# Tuning a minibinder against an RNA pyrophosphohydrolase

The target is an RNA pyrophosphohydrolase from Streptomyces. Its binding site combines strands bearing nonpolar side chains with loops and helices rich in charged and polar ones.

Target sequence: MTDLLPTAEWLASLPQVVAVGAMLVTDEDGLMLLVKANYGSATWQFPGGMLDLGEYPTVCAERELAEETGLTCQAAGLLAVMWHIPKESTGGRAVVQFLFDGGRVPASTSVRLQTSELSEARWVRMAEAMTLLDAKRGAWLEAALAAQRGESVRLVAR

The starting binder is a helical protein of 66 residues: MWEEVNAILKKYLGEKEDKLILQMIMELWEKRGGGGVTDQDVRDHVSIFSEPDADDVVEEVMAVLR

Co-folded model of the target and the binder:
Amino acid sequence: MTDLLPTAEWLASLPQVVAVGAMLVTDEDGLMLLVKANYGSATWQFPGGMLDLGEYPTVCAERELAEETGLTCQAAGLLAVMWHIPKESTGGRAVVQFLFDGGRVPASTSVRLQTSELSEARWVRMAEAMTLLDAKRGAWLEAALAAQRGESVRLVAR
Amino acid sequence: MWEEVNAILKKYLGEKEDKLILQMIMELWEKRGGGGVTDQDVRDHVSIFSEPDADDVVEEVMAVLR
């Protein structure tokens, strides 16, 4: 007992990872759902966000999709992982982002946008997605589509 | 000081992300004895969630932290 750290102190000494769950939703025409932030440079992203305490990544991706777009899609499988490489300046903390397959929805499916944080939702083809997404999210999408075609799930490290 | 940094981060990052990045920068500041946070340090933090905003955030945050 004298060699044990207090539980909180010991937990704080472990490597820390912040996790994000995100969803790739496609429609029956093969278009993919992206959302646009209403803050900063108004970046385009997949629907998603940080895990709540105790939440599984699939549950997070489903919850965030519903909150941001009103869509209730189940996470069917992992397509790709994006890993932000930890640095000393960030305390050695990693950020891991899971992109799950949200399956297909009917063409012309309506989105109920969370306007407190988002300005737009758009169904896009691959070519447009690659123009809207930043380089790391573009690489993440490429890995996800490869996984949909039956290739291995990739870890994209940036 | 930290209210100003918070306002800047809120302008560029999502609601949970802004708080996370703020806390991480504050932690780094404290670890370095109440200073010593550089342009690259701030860039490292912001680029976790937004590479396109990194230059602007670095400029605005470092104007406060200097």

All structures and binding effects here are computed rather than measured. Each design is built from, and compared with, the current lead, initially the starting binder. Substitutions always refer to the binder.

## 1. R32F

R32, in binder helix 2, forms a salt bridge with target E88. Can phenylalanine take its place?

Prediction: Computed binding goes down sharply, and no reliable pose emerges. An aromatic ring cannot supply the charge pairing that probably helps secure this target loop.

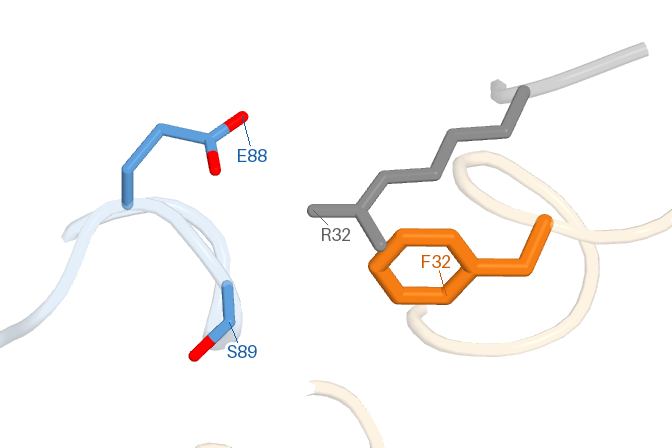
R32F overlaid on the earlier pose near target E88 and S89, with the old side chain gray, the new one orange and target residues blue. Throughout, dashed lines are the polar contacts of just the one model drawn; only those that persist from model to model count as bonds in the text.

## 2. K11L

K11, in helix 1, makes a backbone-to-backbone hydrogen bond with target G40. What does leucine change?

Prediction: The design ranks about the same and is not kept. The bond survives, plausibly because it needs no particular side chain.

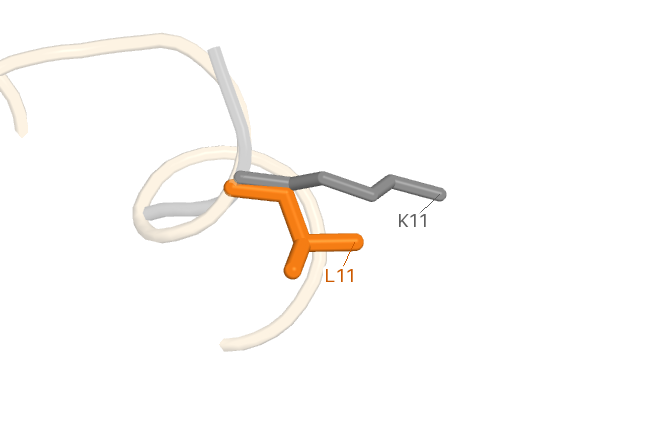
K11L, with no target residue near enough to draw.

## 3. H45V

H45, in helix 3, rests against target T90. How does the smaller valine fare?

Prediction: Computed binding goes up, making this the current lead. V45 touches both target S89 and T90, and binder L28 now reaches target E88. A compact nonpolar group may let this loop settle closer.

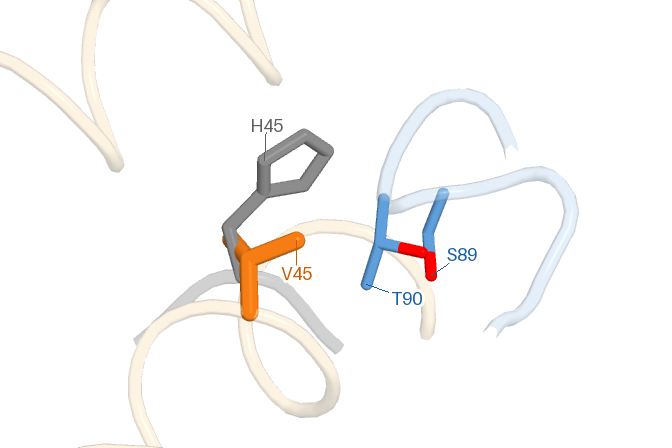
H45V beside target S89 and T90.

## 4. D44T

D44, in helix 3, forms a salt bridge with target K87 and a hydrogen bond with S89. Can threonine stand in?

Prediction: Predicted affinity is lower. T44 still leans on K87 but makes neither polar link, suggesting that the carboxylate matters beyond filling space.

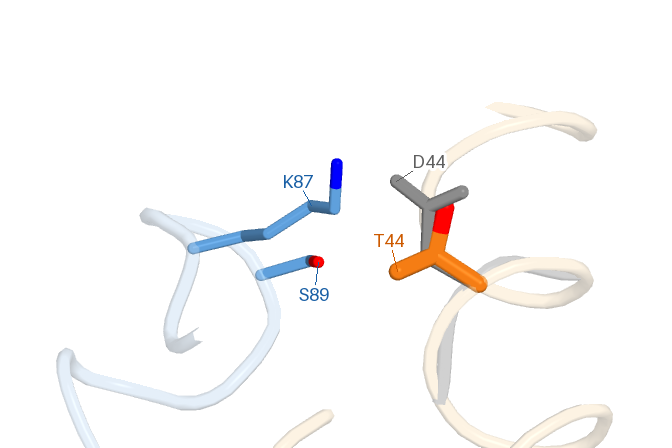
D44T beside target K87 and S89.

## 5. E15R, I21V and F49W

Binder loop residue E15 lies near the like-charged target E117, while I21 in helix 2 has no lasting target contact. F49, in helix 3, touches target V95 and makes a backbone hydrogen bond to R137. What do these substitutions do together?

Prediction: The design is predicted to bind better, and all three pass into the current lead. R15 pairs with E117, and V21 stays out of contact. W49 keeps the old contacts and adds target V20 and M50, although binder I48 loses a backbone bond to target K136. Charge matching and broader nonpolar packing could both help, but neither is tested alone.

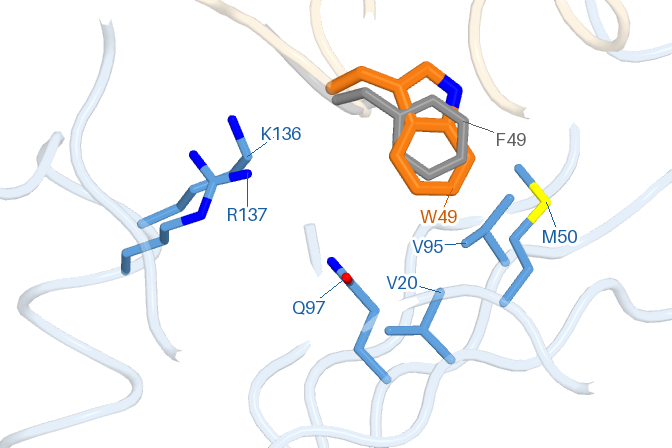
F49W among target V20, M50, V95, Q97, K136 and R137.

## 6. K16F

K16, in helix 2, lies against target M50 and forms a salt bridge with D52, near the like-charged R63. How does phenylalanine compare?

Prediction: This design ranks worse. F16 keeps the M50 contact but gives up the salt bridge, which apparently outweighs any relief from repulsion.

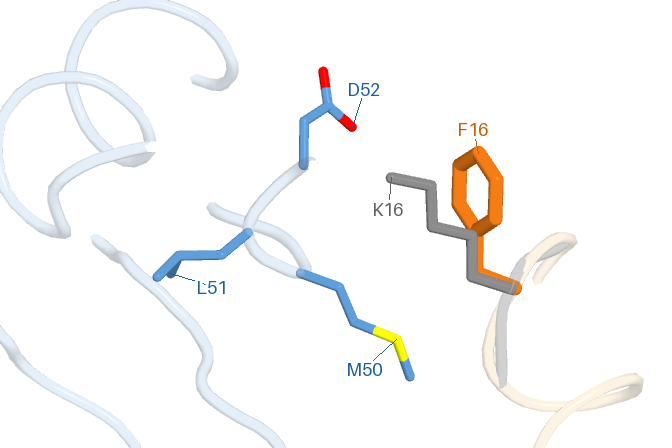
K16F beside target M50, L51 and D52.

## 7. D41R

D41, in helix 3, touches target S89. What follows from reversing its charge?

Prediction: Computed binding goes down. R41 keeps that contact and gains a salt bridge to target E88, but binder L28 and D44 lose their packing against S89. The long side chain may disturb the fit around this loop.

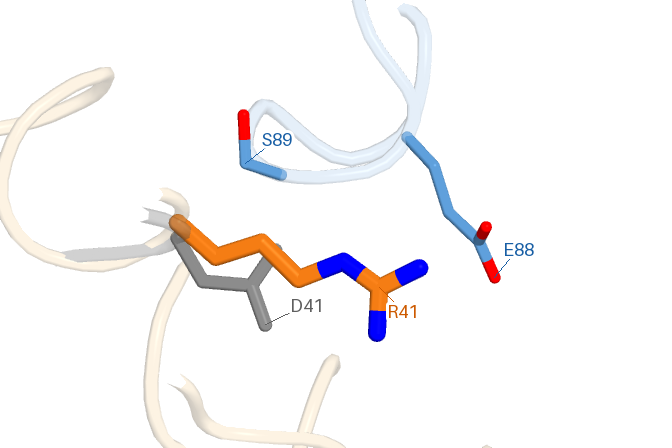
D41R beside target E88 and S89.

## 8. K16D, E17L and D44A

Binder K16 and D44 pair with target D52 and K87, respectively, while E17 in helix 2 grazes target Y39 and M50. How does this combination rank?

Prediction: It ranks worse. L17 settles against M50, but D16 and A44 hardly reach the target, and packing thins elsewhere. The missing salt bridges are plausible causes, though the substitutions' effects cannot be separated.

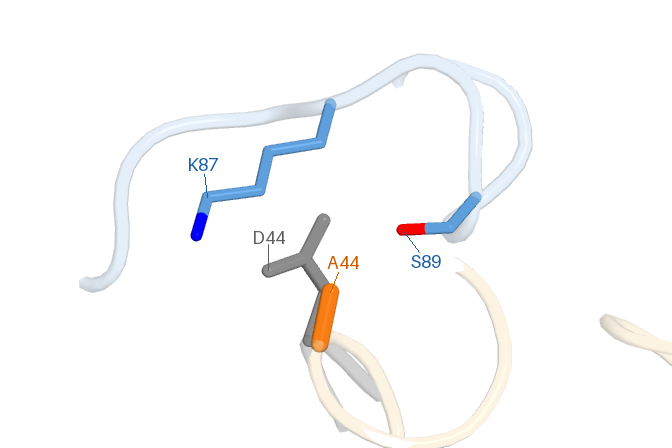
D44A beside target K87 and S89.

## 9. S47E

S47, in helix 3, makes a backbone hydrogen bond to target K136. Does glutamate make a difference?

Prediction: Predicted affinity is essentially unchanged, so the current lead stays. E47 keeps the bond and finds no salt bridge, suggesting that its side chain contributes little.

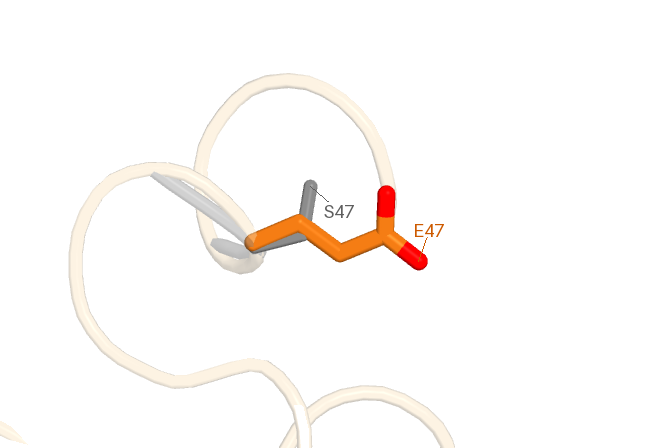
S47E, with no target residue close enough to show.

## 10. K11A, I48F and P52Q

Binder K11 bonds to target G40 through the backbone. I48, in helix 3, sits against target H84 and V95, and P52, in helix 4, touches target T43. What happens when all three change?

Prediction: The design is predicted to bind worse. These contacts persist and F48 adds target T90, while binder L28 loses target E88. The contacts do not clearly explain the decline.

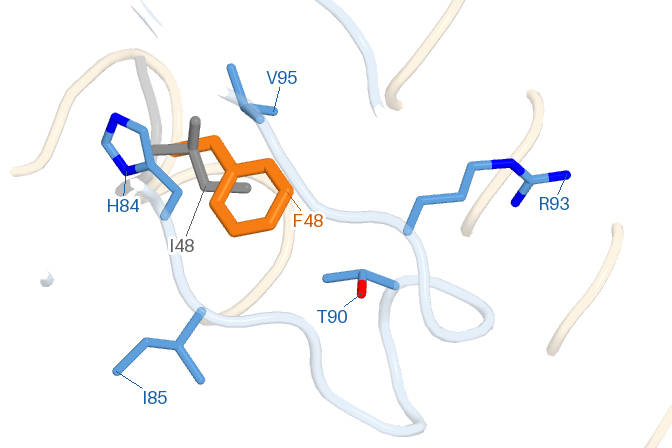
I48F among target H84, I85, T90, R93 and V95.

## 11. K16M, D44W and I48L

Binder K16 and D44 hold salt bridges to target D52 and K87, and I48 meets target H84 and V95. Can this nonpolar set replace them?

Prediction: Predicted affinity is far lower, with no dependable pose. Losing the charge pairs while adding a bulky tryptophan may be responsible, but no single substitution can be blamed.

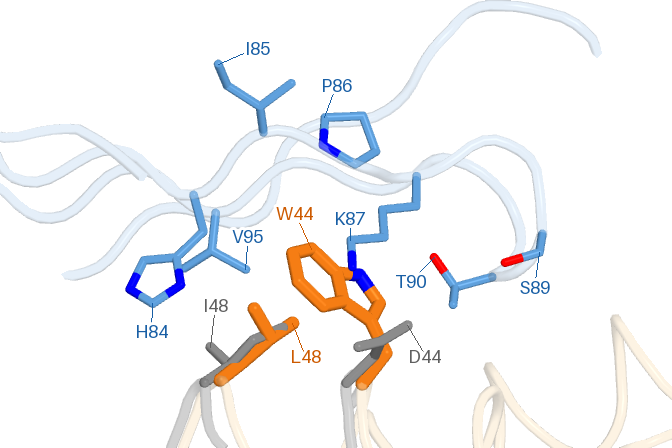
D44W and I48L near target H84, K87, S89, T90 and V95.

## 12. I48R

Binder I48 nestles against H84 and V95 on the target's strands. How does arginine do here?

Prediction: The design ranks far worse, and its placement is uncertain. A long, charged side chain probably suits this largely nonpolar spot poorly.

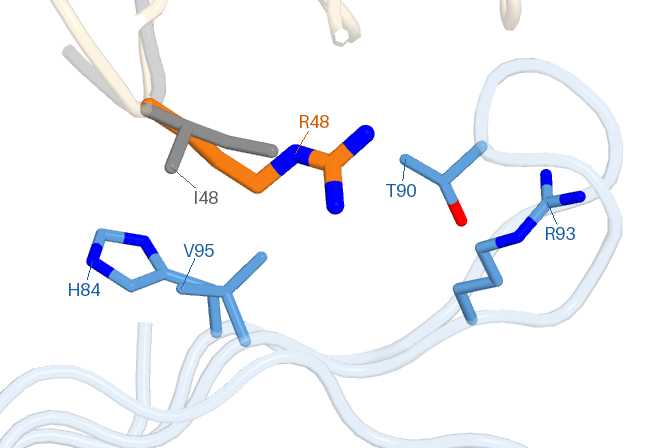
I48R overlaid on the earlier pose near target H84, T90, R93 and V95.

## 13. E27A

E27, in helix 2, forms a salt bridge with target R93. What is the effect of alanine?

Prediction: Computed binding goes down. A27 makes no lasting target contact and other contacts hold, so the lost charge pair is the likely cause.

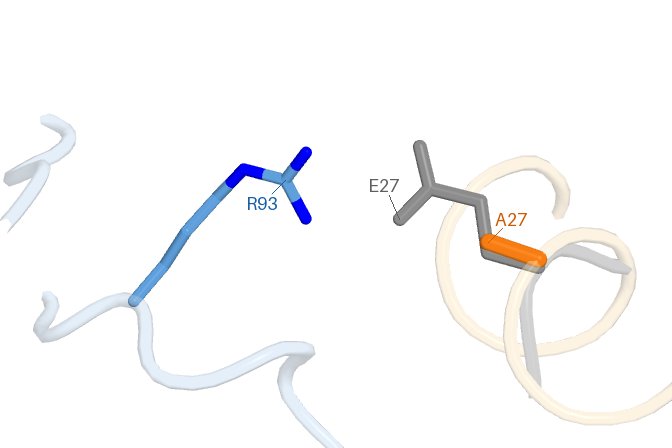
E27A beside target R93.

## 14. R15H

Binder loop residue R15 pairs with target E117. Does histidine serve as well?

Prediction: The ranking hardly moves, and R15 is retained. H15 only brushes E117, so this bridge seems to add little here. Removing the original glutamate's repulsion may have mattered more.

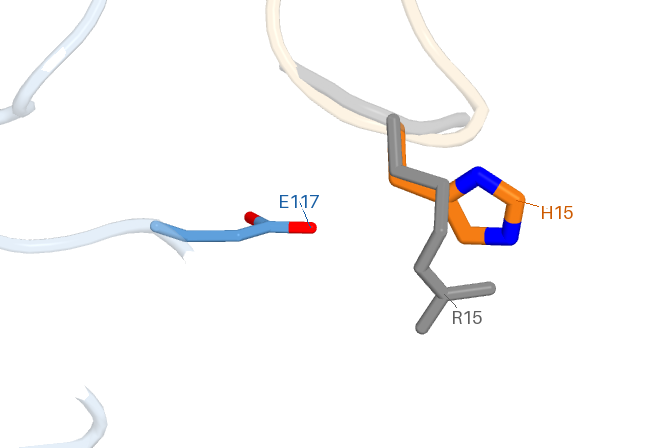
R15H beside target E117.

## 15. L13R, I48M and E51R

Binder loop residue L13 grazes target Y39, I48 contacts target H84 and V95, and E51 in helix 4 lightly touches target D134 and K136. What do two arginines and a methionine bring?

Prediction: Computed binding goes down steeply, leaving no trustworthy pose. Altered packing at binder position 48 or the added positive charge could be responsible, but the cause is unresolved.

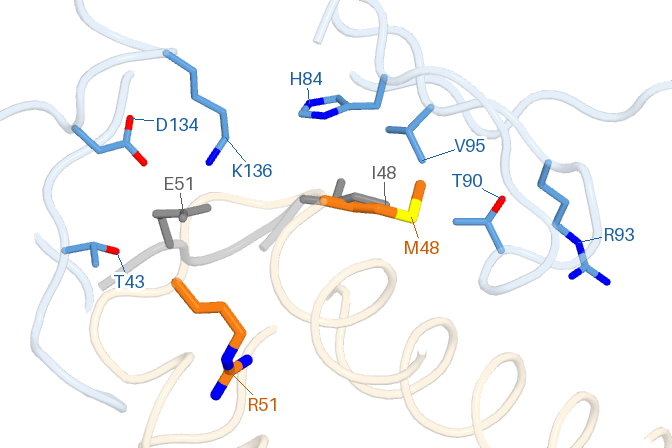
I48M and E51R overlaid on the earlier pose near target H84, V95, D134 and K136.

## 16. S50N

S50, in the binder loop after helix 3, just skims target S41 and T43. What does asparagine do?

Prediction: Predicted affinity is higher, and this becomes the current lead. N50 packs against T43, while binder P52 shifts from T43 to target D134. Farther away, binder R15 gains a salt bridge to target E68, and binder E17 a hydrogen bond to target Y39. The larger polar side chain may subtly reseat the whole binder.

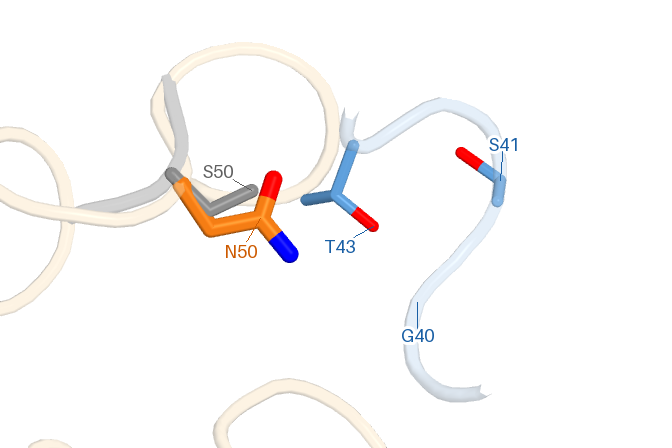
S50N beside target G40, S41 and T43.

## 17. Y12F, R15H and E17I

Y12, in helix 1, grazes target Y39 and G40. Binder R15 now pairs with target E68 and E117, touches Y39 and bonds to the G48 backbone, while binder E17 hydrogen bonds to Y39. How do these replacements fare?

Prediction: The design is predicted to bind worse. F12 meets target G40 and I17 meets target M50, but H15 scarcely reaches E117 and the polar network disappears. R15 may matter more now than in design 14, although the other substitutions could also account for the drop.

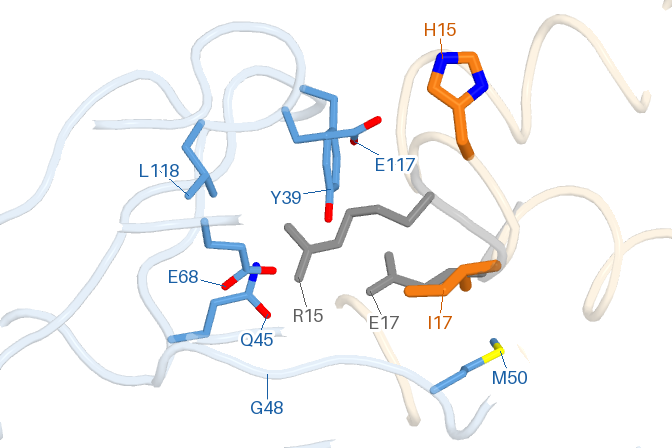
R15H and E17I near target Y39, G48, M50, E68 and E117.

## What the target wants

Design 16 is the best overall, carrying E15R, I21V, H45V, F49W and S50N. It ranks far better than the start in predicted binding, with a confidently modelled interface.

Final sequence: MWEEVNAILKKYLGRKEDKLVLQMIMELWEKRGGGGVTDQDVRDVVSIWNEPDADDVVEEVMAVLR

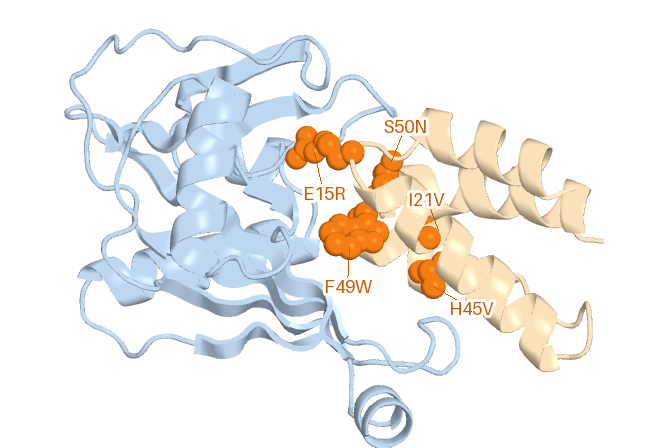
The final complex, with the target pale blue, the binder pale orange and side chains that differ from the start as orange spheres.

The predictions favor a nonpolar center on the target's strands. Binder I48 covers target H84 and V95, binder W49 reaches target V20, M50 and V95, and binder L20, never varied, meets target V18 and M50. Against the target's loops, compact valine is preferred at binder position 45 and asparagine at 50.

Around this center, they favor matched charges: positive binder K16 and R32 for target D52 and E88, and negative binder E27 and D44 for target R93 and K87. Binder R15 suits target E68 and E117, though its individual contribution is uncertain. Binder positions 11 and 47, which bond through the backbone, appear more tolerant.

The predictions argue against trading the salt bridges at binder positions 16, 27, 32 and 44 for uncharged side chains, and against arginine at 41 or 48. Every design replacing I48 ranks worse, although only arginine is tested alone.